The binder covers a largely helical surface of its target, an OsmC/Ohr family protein from Bacillota. Two helical segments supply hydrophobic side chains bordered by charged and polar ones, and the starting design also reaches the target's C-terminal stretch.

Target sequence: MSQVNITWEGNMKFVGTDDSGFKIPMDASAIYGGKNEGVRPMELMLMSLGGCTGIELGHILNKMRVVYDRLDVEVNGNRVEEHPKVFSDIHVVYRLSGENISAEKVNKALQMAEQVYCSASNMLKKVAEISYSIEINGRAYKYDVCGSSGKESGQEFGSEHTVLQSGRTGIG

Starting design, a three-helix minibinder of 73 residues: GVQEIRDQFDRWYRLLRRLLREAIDEGDEDAEAYIRRLYRAANYYRRRLRNENPTLRQARQWRADFFAQFSAQ

Predicted starting complex, target first:
Amino acid sequence: MSQVNITWEGNMKFVGTDDSGFKIPMDASAIYGGKNEGVRPMELMLMSLGGCTGIELGHILNKMRVVYDRLDVEVNGNRVEEHPKVFSDIHVVYRLSGENISAEKVNKALQMAEQVYCSASNMLKKVAEISYSIEINGRAYKYDVCGSSGKESGQEFGSEHTVLQSGRTGIG
Amino acid sequence: GVQEIRDQFDRWYRLLRRLLREAIDEGDEDAEAYIRRLYRAANYYRRRLRNENPTLRQARQWRADFFAQFSAQ
Repeated sequence: MSQVNITWEGNMKFVGTDDSGFKIPMDASAIYGGKNEGVRPMELMLMSLGGCTGIELGHILNKMRVVYDRLDVEVNGNRVEEHPKVFSDIHVVYRLSGENISAEKVNKALQMAEQVYCSASNMLKKVAEISYSIEINGRAYKYDVCGSSGKESGQEFGSEHTVLQSGRTGIG
Repeated sequence: GVQEIRDQFDRWYRLLRRLLREAIDEGDEDAEAYIRRLYRAANYYRRRLRNENPTLRQARQWRADFFAQFSAQ
């Protein structure tokens, strides 16, 4: 079970605190009577998505021995005009810099991060369209989810017993 | 239910199988080594889910065991 606490700090300001004591201030814009002294709550949903996917992508890239100088994530969300103004479309841009970064490796890593692990993405894609793009050293690359095929000929790459004896994580 | 978890592992297995083939074809030994480990883990649990008729609690535990090998979170 995860718990966070949201403490009122007066007017429209709230401070979120996690179990470790990290704090995130939230506030409304001046138009709605706030003082702009914190993040808009709906922007935290975009930040959560970007943080979740960035952490998983970075982890997988490190396991694939991809060396990068920077990995930044930009998240763009469009909200519908009618109340409650939910996100309809979210676009995530992954920006990497570094020498010898393979777009093919980044594409594989992103497919694993997004299709298997990212909790925030799996939650949000039920209610919003999420799209992705990749930039490496300023050059854009398409996120290619190639391989949805009806060809399920099963090439096996070893026995199930090998799994229990090979990797470090998950050997129980 | 258990069928949802079976479907998840089927999708992950097919993804990882394709990505592993691509890594091999590209001669990318680091990607191959990592993806092969996760492919084998996904296939191991996929076959158990298919063959052992687990309870929902067992299926959820096996999914947790798979994620412990793969996720940073």

Nothing here is measured in a laboratory: all structures and outcomes are computed predictions. In the starting complex, binder helix 1 lies along the target segment from Glu104 to Val116, and helix 2 meets target Ile60, Lys63, Met64 and Met112. Both helices also reach target Glu156 and Phe157. Helix 3 and the binder's tail lie against target Tyr117 and the segment from Cys52 to His59. Each candidate is made from the baseline, the best design so far, which is initially the starting design.

## Candidate 1: W12F

Binder Trp12, in helix 1, rests on target Val116 and hydrogen-bonds to the Gln115 backbone. The W12F variant's predicted binding is on par with that of the baseline. Phe12 keeps the Val116 contact but has no ring NH to donate, which suggests that the hydrogen bond is dispensable. The mutation is not kept.

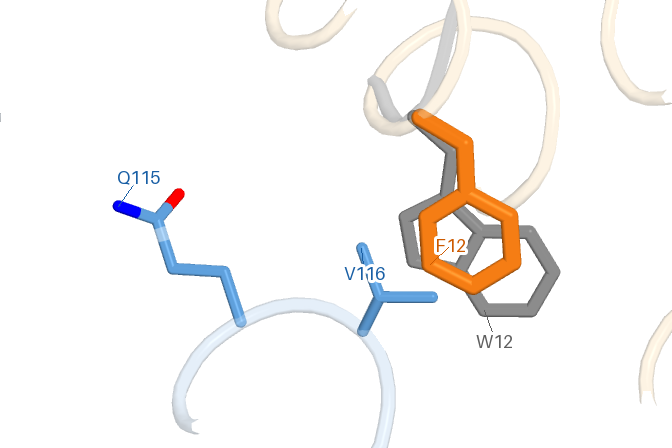
W12F beside target Gln115 and Val116, with the old side chain gray, the new one orange and target residues blue. These views use one predicted model apiece and draw its polar contacts as dashes; a bond that most other predictions lack is treated as absent in the text.

## Candidate 2: Y39A/Q69N

Binder Tyr39, in helix 2, contacts target Phe157 and bonds to its backbone, while Gln69, in helix 3, touches target Thr169. If we introduce Y39A/Q69N, we see steady predicted binding. Neither new residue holds a contact and the binder repositions, so the original interactions appear nonessential. The baseline stays.

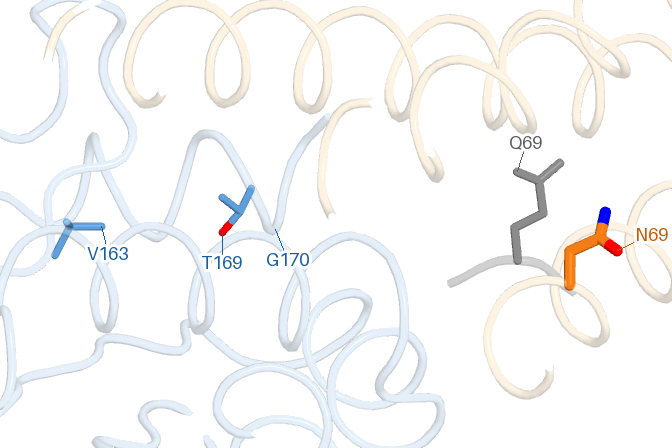
Q69N with target Val163, Thr169 and Gly170.

## Candidate 3: R37P/A72G

Binder Arg37, in helix 2, has no stable partner on the target; Ala72, in the tail, touches target His59 and bonds through its backbone to Glu56. When introduced, R37P/A72G has no appreciable effect on modelled binding. The binder moves, and neither new residue engages the target. The contacts do not explain why a proline within a helix is tolerated here. Neither mutation is kept.

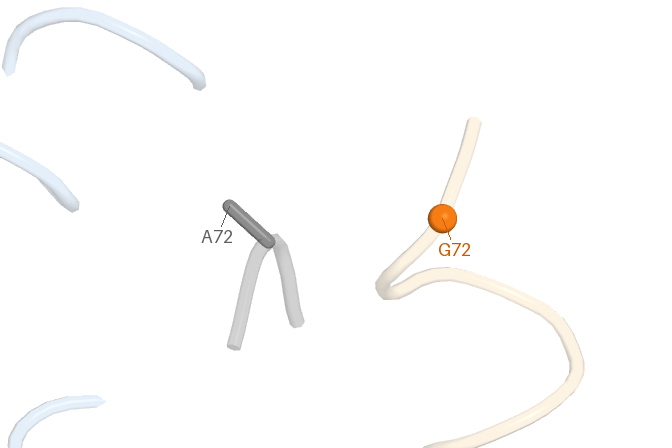
A72G, with no target residue near enough to be drawn.

## Candidate 4: R17P

Binder Arg17, in helix 1, lies against target Phe157. Should the binder carry R17P, its affinity is expected to fall sharply. Pro17 makes no lasting contact, and in the altered pose binder Leu15 loses target Gln111 and Leu20 loses Phe157. Proline lacks a backbone NH and probably distorts a helix that supplies much of the interface. The mutation is discarded.

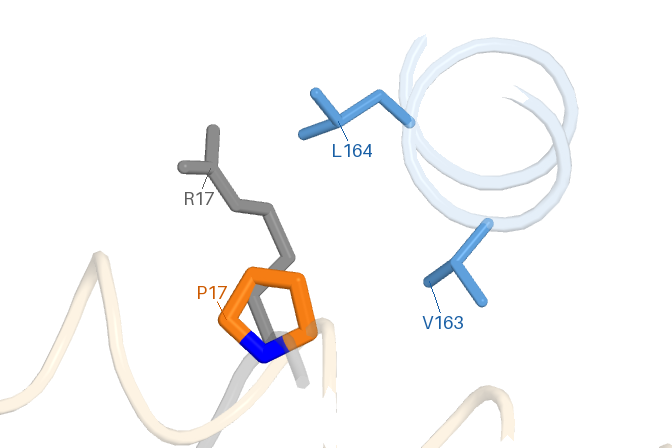
R17P with target Val163 and Leu164.

## Candidate 5: Y39I

This mutation replaces binder Tyr39, the partner of target Phe157, on its own. The Y39I variant's computed binding is weaker than that of the baseline, which stays. Ile39 holds no contact, and binder Leu20 and Ile24 also leave Phe157. Because alanine is tolerated here in candidate 2, loss of the ring is an insufficient explanation; the β-branched isoleucine may fit this helical site poorly.

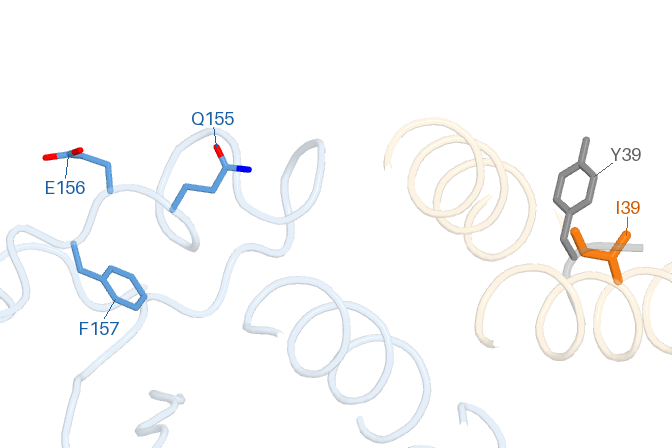
Y39I with target Gln155, Glu156 and Phe157.

## Candidate 6: N43H

Binder Asn43, in helix 2, only grazes target Glu156. If we introduce N43H, predicted binding remains steady. His43 is just as marginally involved with Glu156, consistent with a peripheral position, and it is not carried forward.

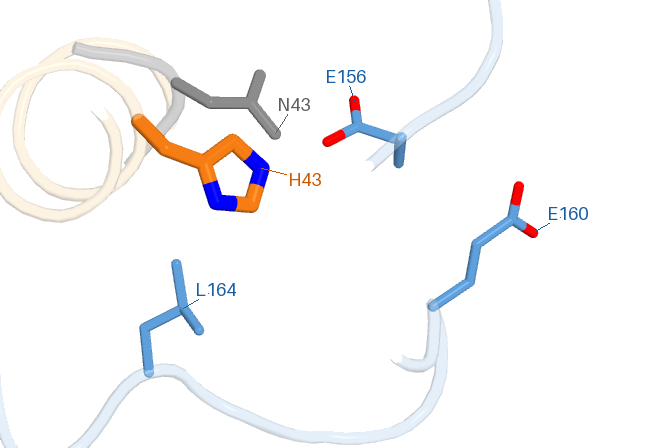
N43H with target Glu156, Glu160 and Leu164.

## Candidate 7: R14H/Q73K

Binder Arg14, in helix 1, forms a salt bridge with target Glu152, and the terminal Gln73 contacts target Cys52, Ile55 and Glu56. In this binder, R14H/Q73K leaves modelled binding essentially unchanged. Both positions disengage, and binder Ser71 loses target Glu56 and Tyr117. The salt bridge seems to add little, perhaps because it is exposed to water. The baseline is retained.

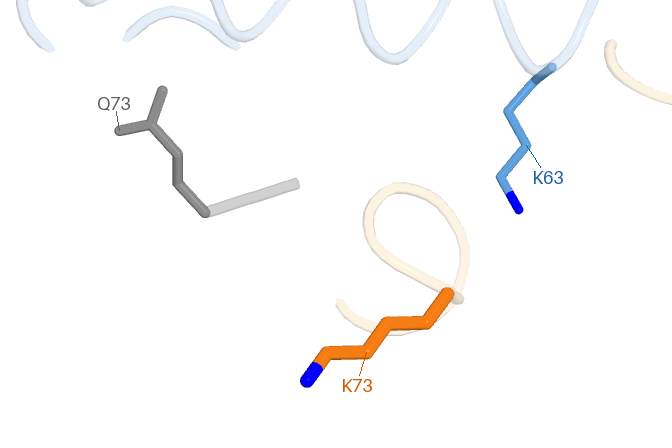
Q73K with target Lys63.

## Candidate 8: A72P

Binder Ala72 touches target His59 and makes a backbone hydrogen bond to Glu56. Should the binder carry A72P, its affinity is predicted to hold steady. Proline cannot donate that bond, but its ring sits against Glu56 and His59, which may offset the loss. The mutation is not adopted.

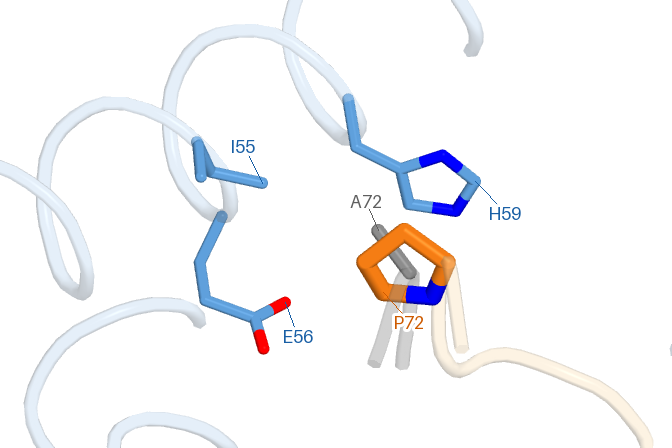
A72P with target Ile55, Glu56 and His59.

## Candidate 9: R14L/Y34K

Binder Arg14 pairs with target Glu152, while Tyr34, in helix 2, nestles among target Ile60, Lys63, Met64 and Met112. For R14L/Y34K, predicted binding is far weaker than that of the baseline, and the pair is rejected. The binder can no longer be placed reliably. Since position 14 tolerates histidine, Y34K is the likelier cause, as it would put a charge into a mostly hydrophobic patch beside Lys63. Neither mutation is tested alone, however.

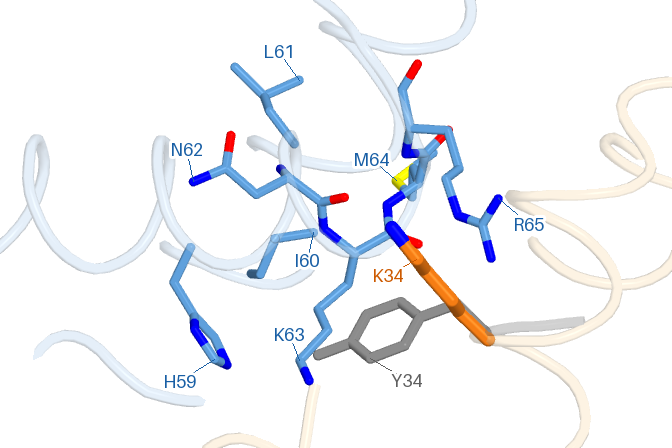
Y34K, superposed on the baseline pose, with nearby target residues including Ile60, Lys63 and Met64.

## Candidate 10: R18E/N43E

Binder Arg18, in helix 1, hydrogen-bonds to target Gln111 and the Cys146 backbone; Asn43 lies just within reach of target Glu156. If we introduce R18E/N43E, we see looser binding in the prediction. Glu18 touches Cys146 without either bond, and Glu43 has no stable partner. Loss of arginine's donor groups, repulsion between Glu43 and target Glu156, or both could be responsible. The baseline stands.

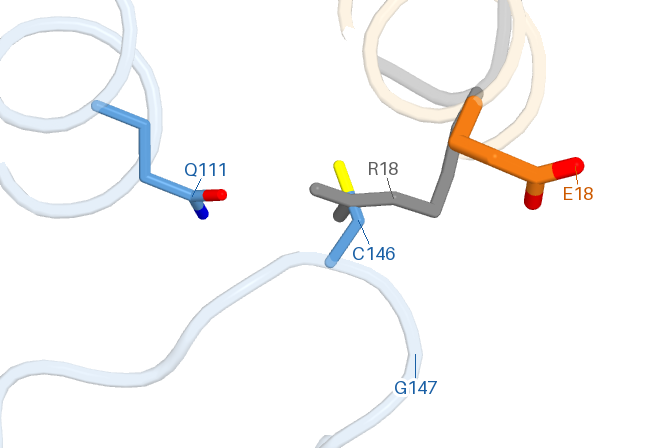
R18E with target Gln111, Cys146 and Gly147.

## Candidate 11: R18L/S71Y

Binder Arg18, with its bonds to target Gln111 and Cys146, now changes alongside tail residue Ser71, which bonds to target Glu56 and touches Tyr117. When introduced, R18L/S71Y impairs computed binding and is not kept. In the rearranged complex, Leu18 touches only target Gly147, while Tyr71 still bonds to Glu56 and leans on His59. Both candidates lacking Arg18 lose its hydrogen bonds and fare worse, which implicates those bonds without isolating them.

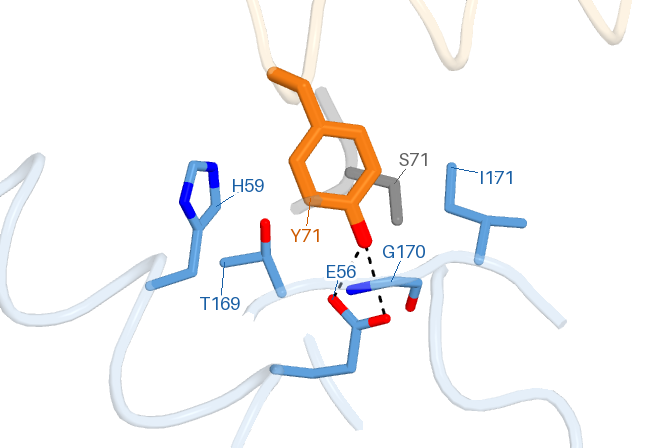
S71Y with target Glu56, His59, Thr169, Gly170 and Ile171.

## Candidate 12: R36V

Binder Arg36, in helix 2, makes only glancing contact with target Phe157. With R36V, affinity is expected to hold steady. Val36 has no persistent contact and the binder settles differently, suggesting that little depends on this side chain. The baseline is unchanged.

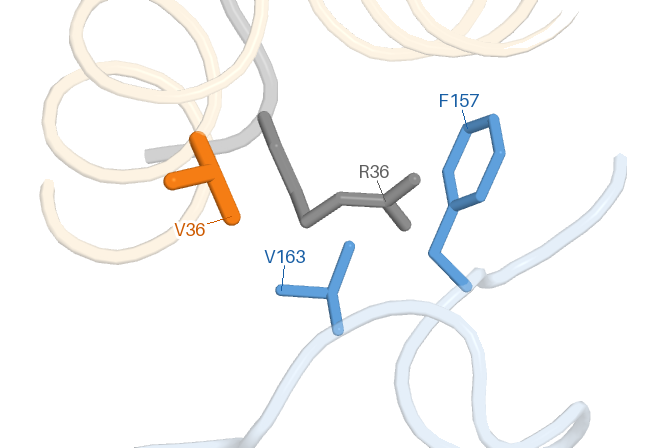
R36V with target Phe157 and Val163.

## Candidate 13: D28Y/A41W

Binder Asp28, in the loop after helix 1, forms a salt bridge with target Lys105; Ala41, in helix 2, brushes target Val163. The D28Y/A41W variant's modelled binding is much weaker than that of the baseline, and it is discarded. No dependable arrangement of the complex emerges. Removing the charge pair or forcing a bulky tryptophan into an alanine site could each account for this.

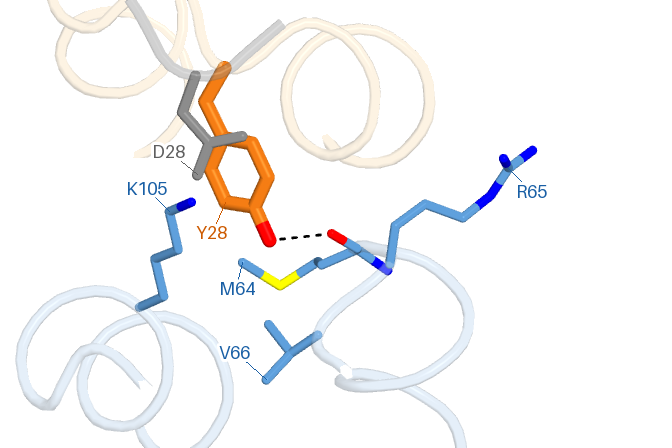
D28Y with target Met64, Arg65, Val66 and Lys105.

## Candidate 14: L20V

Binder Leu20, in helix 1, rests against target Phe157. If we introduce L20V, computed binding stays level. The shorter valine loses this contact, but the binder moves and its Ile35 gains target Met64, possibly in compensation. The mutation is not retained.

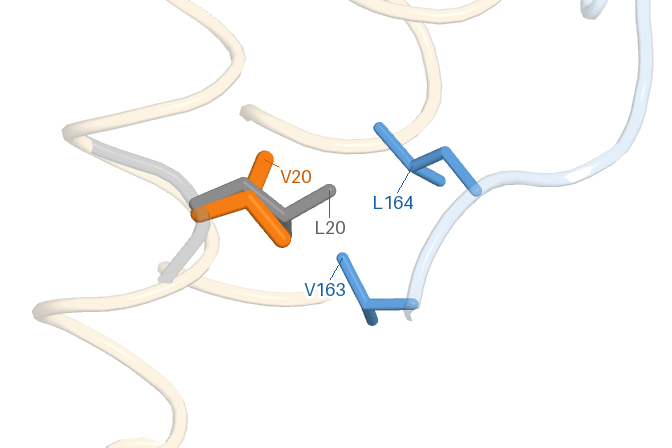
L20V with target Val163 and Leu164.

## Candidate 15: A33R/F67H

Binder Ala33, in helix 2, has no regular target contact, whereas Phe67, in helix 3, lies on target Val116 and Tyr117. When introduced into this binder, A33R/F67H improves predicted binding and becomes the baseline. His67 hydrogen-bonds to the Val116 backbone, and Arg33 finds no stable partner. A ring that can satisfy a backbone polar group is a plausible reason, although an indirect contribution from Arg33 cannot be excluded.

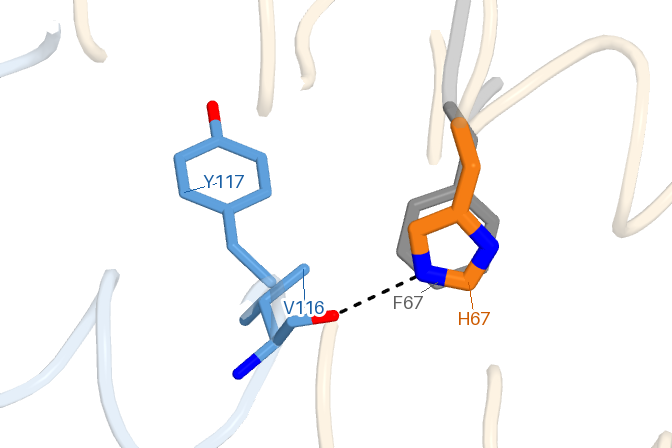
F67H with target Val116 and Tyr117.

## Candidate 16: R37E/Q73L

In the new baseline, binder Arg37 still lacks a target partner, and Gln73 hydrogen-bonds to target Glu56. Should the binder carry R37E/Q73L, its affinity is predicted to rise, and both mutations join the baseline. Leu73 lies against target Cys52, Ile55 and Glu56, with a backbone bond to Glu56. Glu37 stays unengaged, and binder His67 loses its bond to Val116 as the pose adjusts. Added hydrophobic contact at the tail may explain the gain, though the charge reversal could also matter.

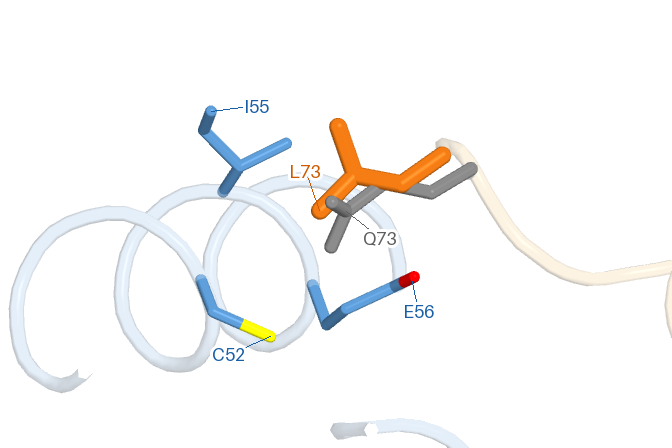
Q73L with target Cys52, Ile55 and Glu56.

## Candidate 17: Y44Q/F70E

Binder Tyr44, in helix 2, now touches target Ile171; Phe70, in helix 3, contacts target Tyr117 and bonds through its backbone to His59. The Y44Q/F70E variant is predicted to bind more weakly than the baseline and is set aside. Gln44 loses its contact and the binder shifts, while Glu70 keeps both partners. A carboxylate is probably a poorer neighbour for the Tyr117 ring than a phenyl group, but the loss of Tyr44 may contribute.

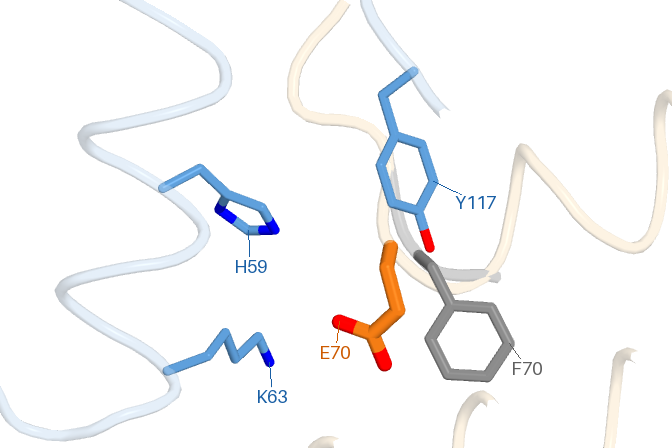
F70E with target His59, Lys63 and Tyr117.

## Candidate 18: L38N

Binder Leu38, in helix 2, sits against target Tyr117. If we introduce L38N, we see much tighter predicted binding, and the mutation is kept. Asn38 touches target Met112 and hydrogen-bonds to Tyr117, replacing the bond from binder Tyr34. As the binder resettles, Tyr34 gains Met112, and binder Ala31 and Ile35 reach target Met64. The small amide seems to satisfy Tyr117 while letting helix 2 fit more closely against the methionines.

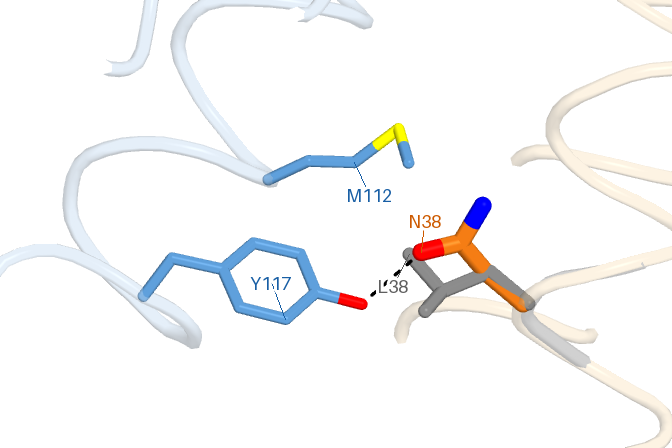
L38N with target Met112 and Tyr117.

## The resulting design

The best design overall is candidate 18, which carries A33R/R37E/L38N/F67H/Q73L. Its interface is modelled with confidence, and its predicted binding is far stronger than that of the starting design.

Final sequence: GVQEIRDQFDRWYRLLRRLLREAIDEGDEDAERYIRENYRAANYYRRRLRNENPTLRQARQWRADFHAQFSAL

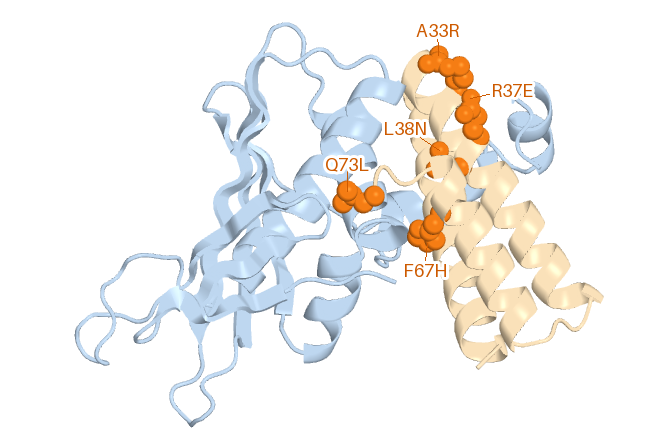
The whole final complex, with the target pale blue, the binder pale orange and side chains that differ from the start as orange spheres.

## What the target wants from a binder

The predictions favor hydrophobic coverage of target Met64, Met112, Val116 and Tyr117. The binder provides it with an aromatic residue at position 12, leucines at 15, 16 and 19, Tyr34 and Ile35 in helix 2, and Phe66 and Phe70 in helix 3. Within this surface, the clearest preference is for asparagine at position 38, a small hydrogen-bonding partner for target Tyr117. Binder His67, beside Tyr117, and Leu73, against target Cys52 and Ile55, also appear favorable, although each arrives with a second mutation.

At the rim, the predictions favor keeping a hydrogen-bond donor such as binder Arg18 for target Gln111, and the final model pairs acidic residues at 26 and 28 with target Lys108 and Lys105. Contacts with target Glu152 through Phe157 seem less important and are absent from the final interface.

The modelled outcomes argue against proline at binder position 17 and isoleucine at 39. With less certainty, because the evidence comes from paired mutations, they also argue against charged replacements for the rings at 34 and 70, removal of Arg18 or Asp28, and a bulky residue at 41.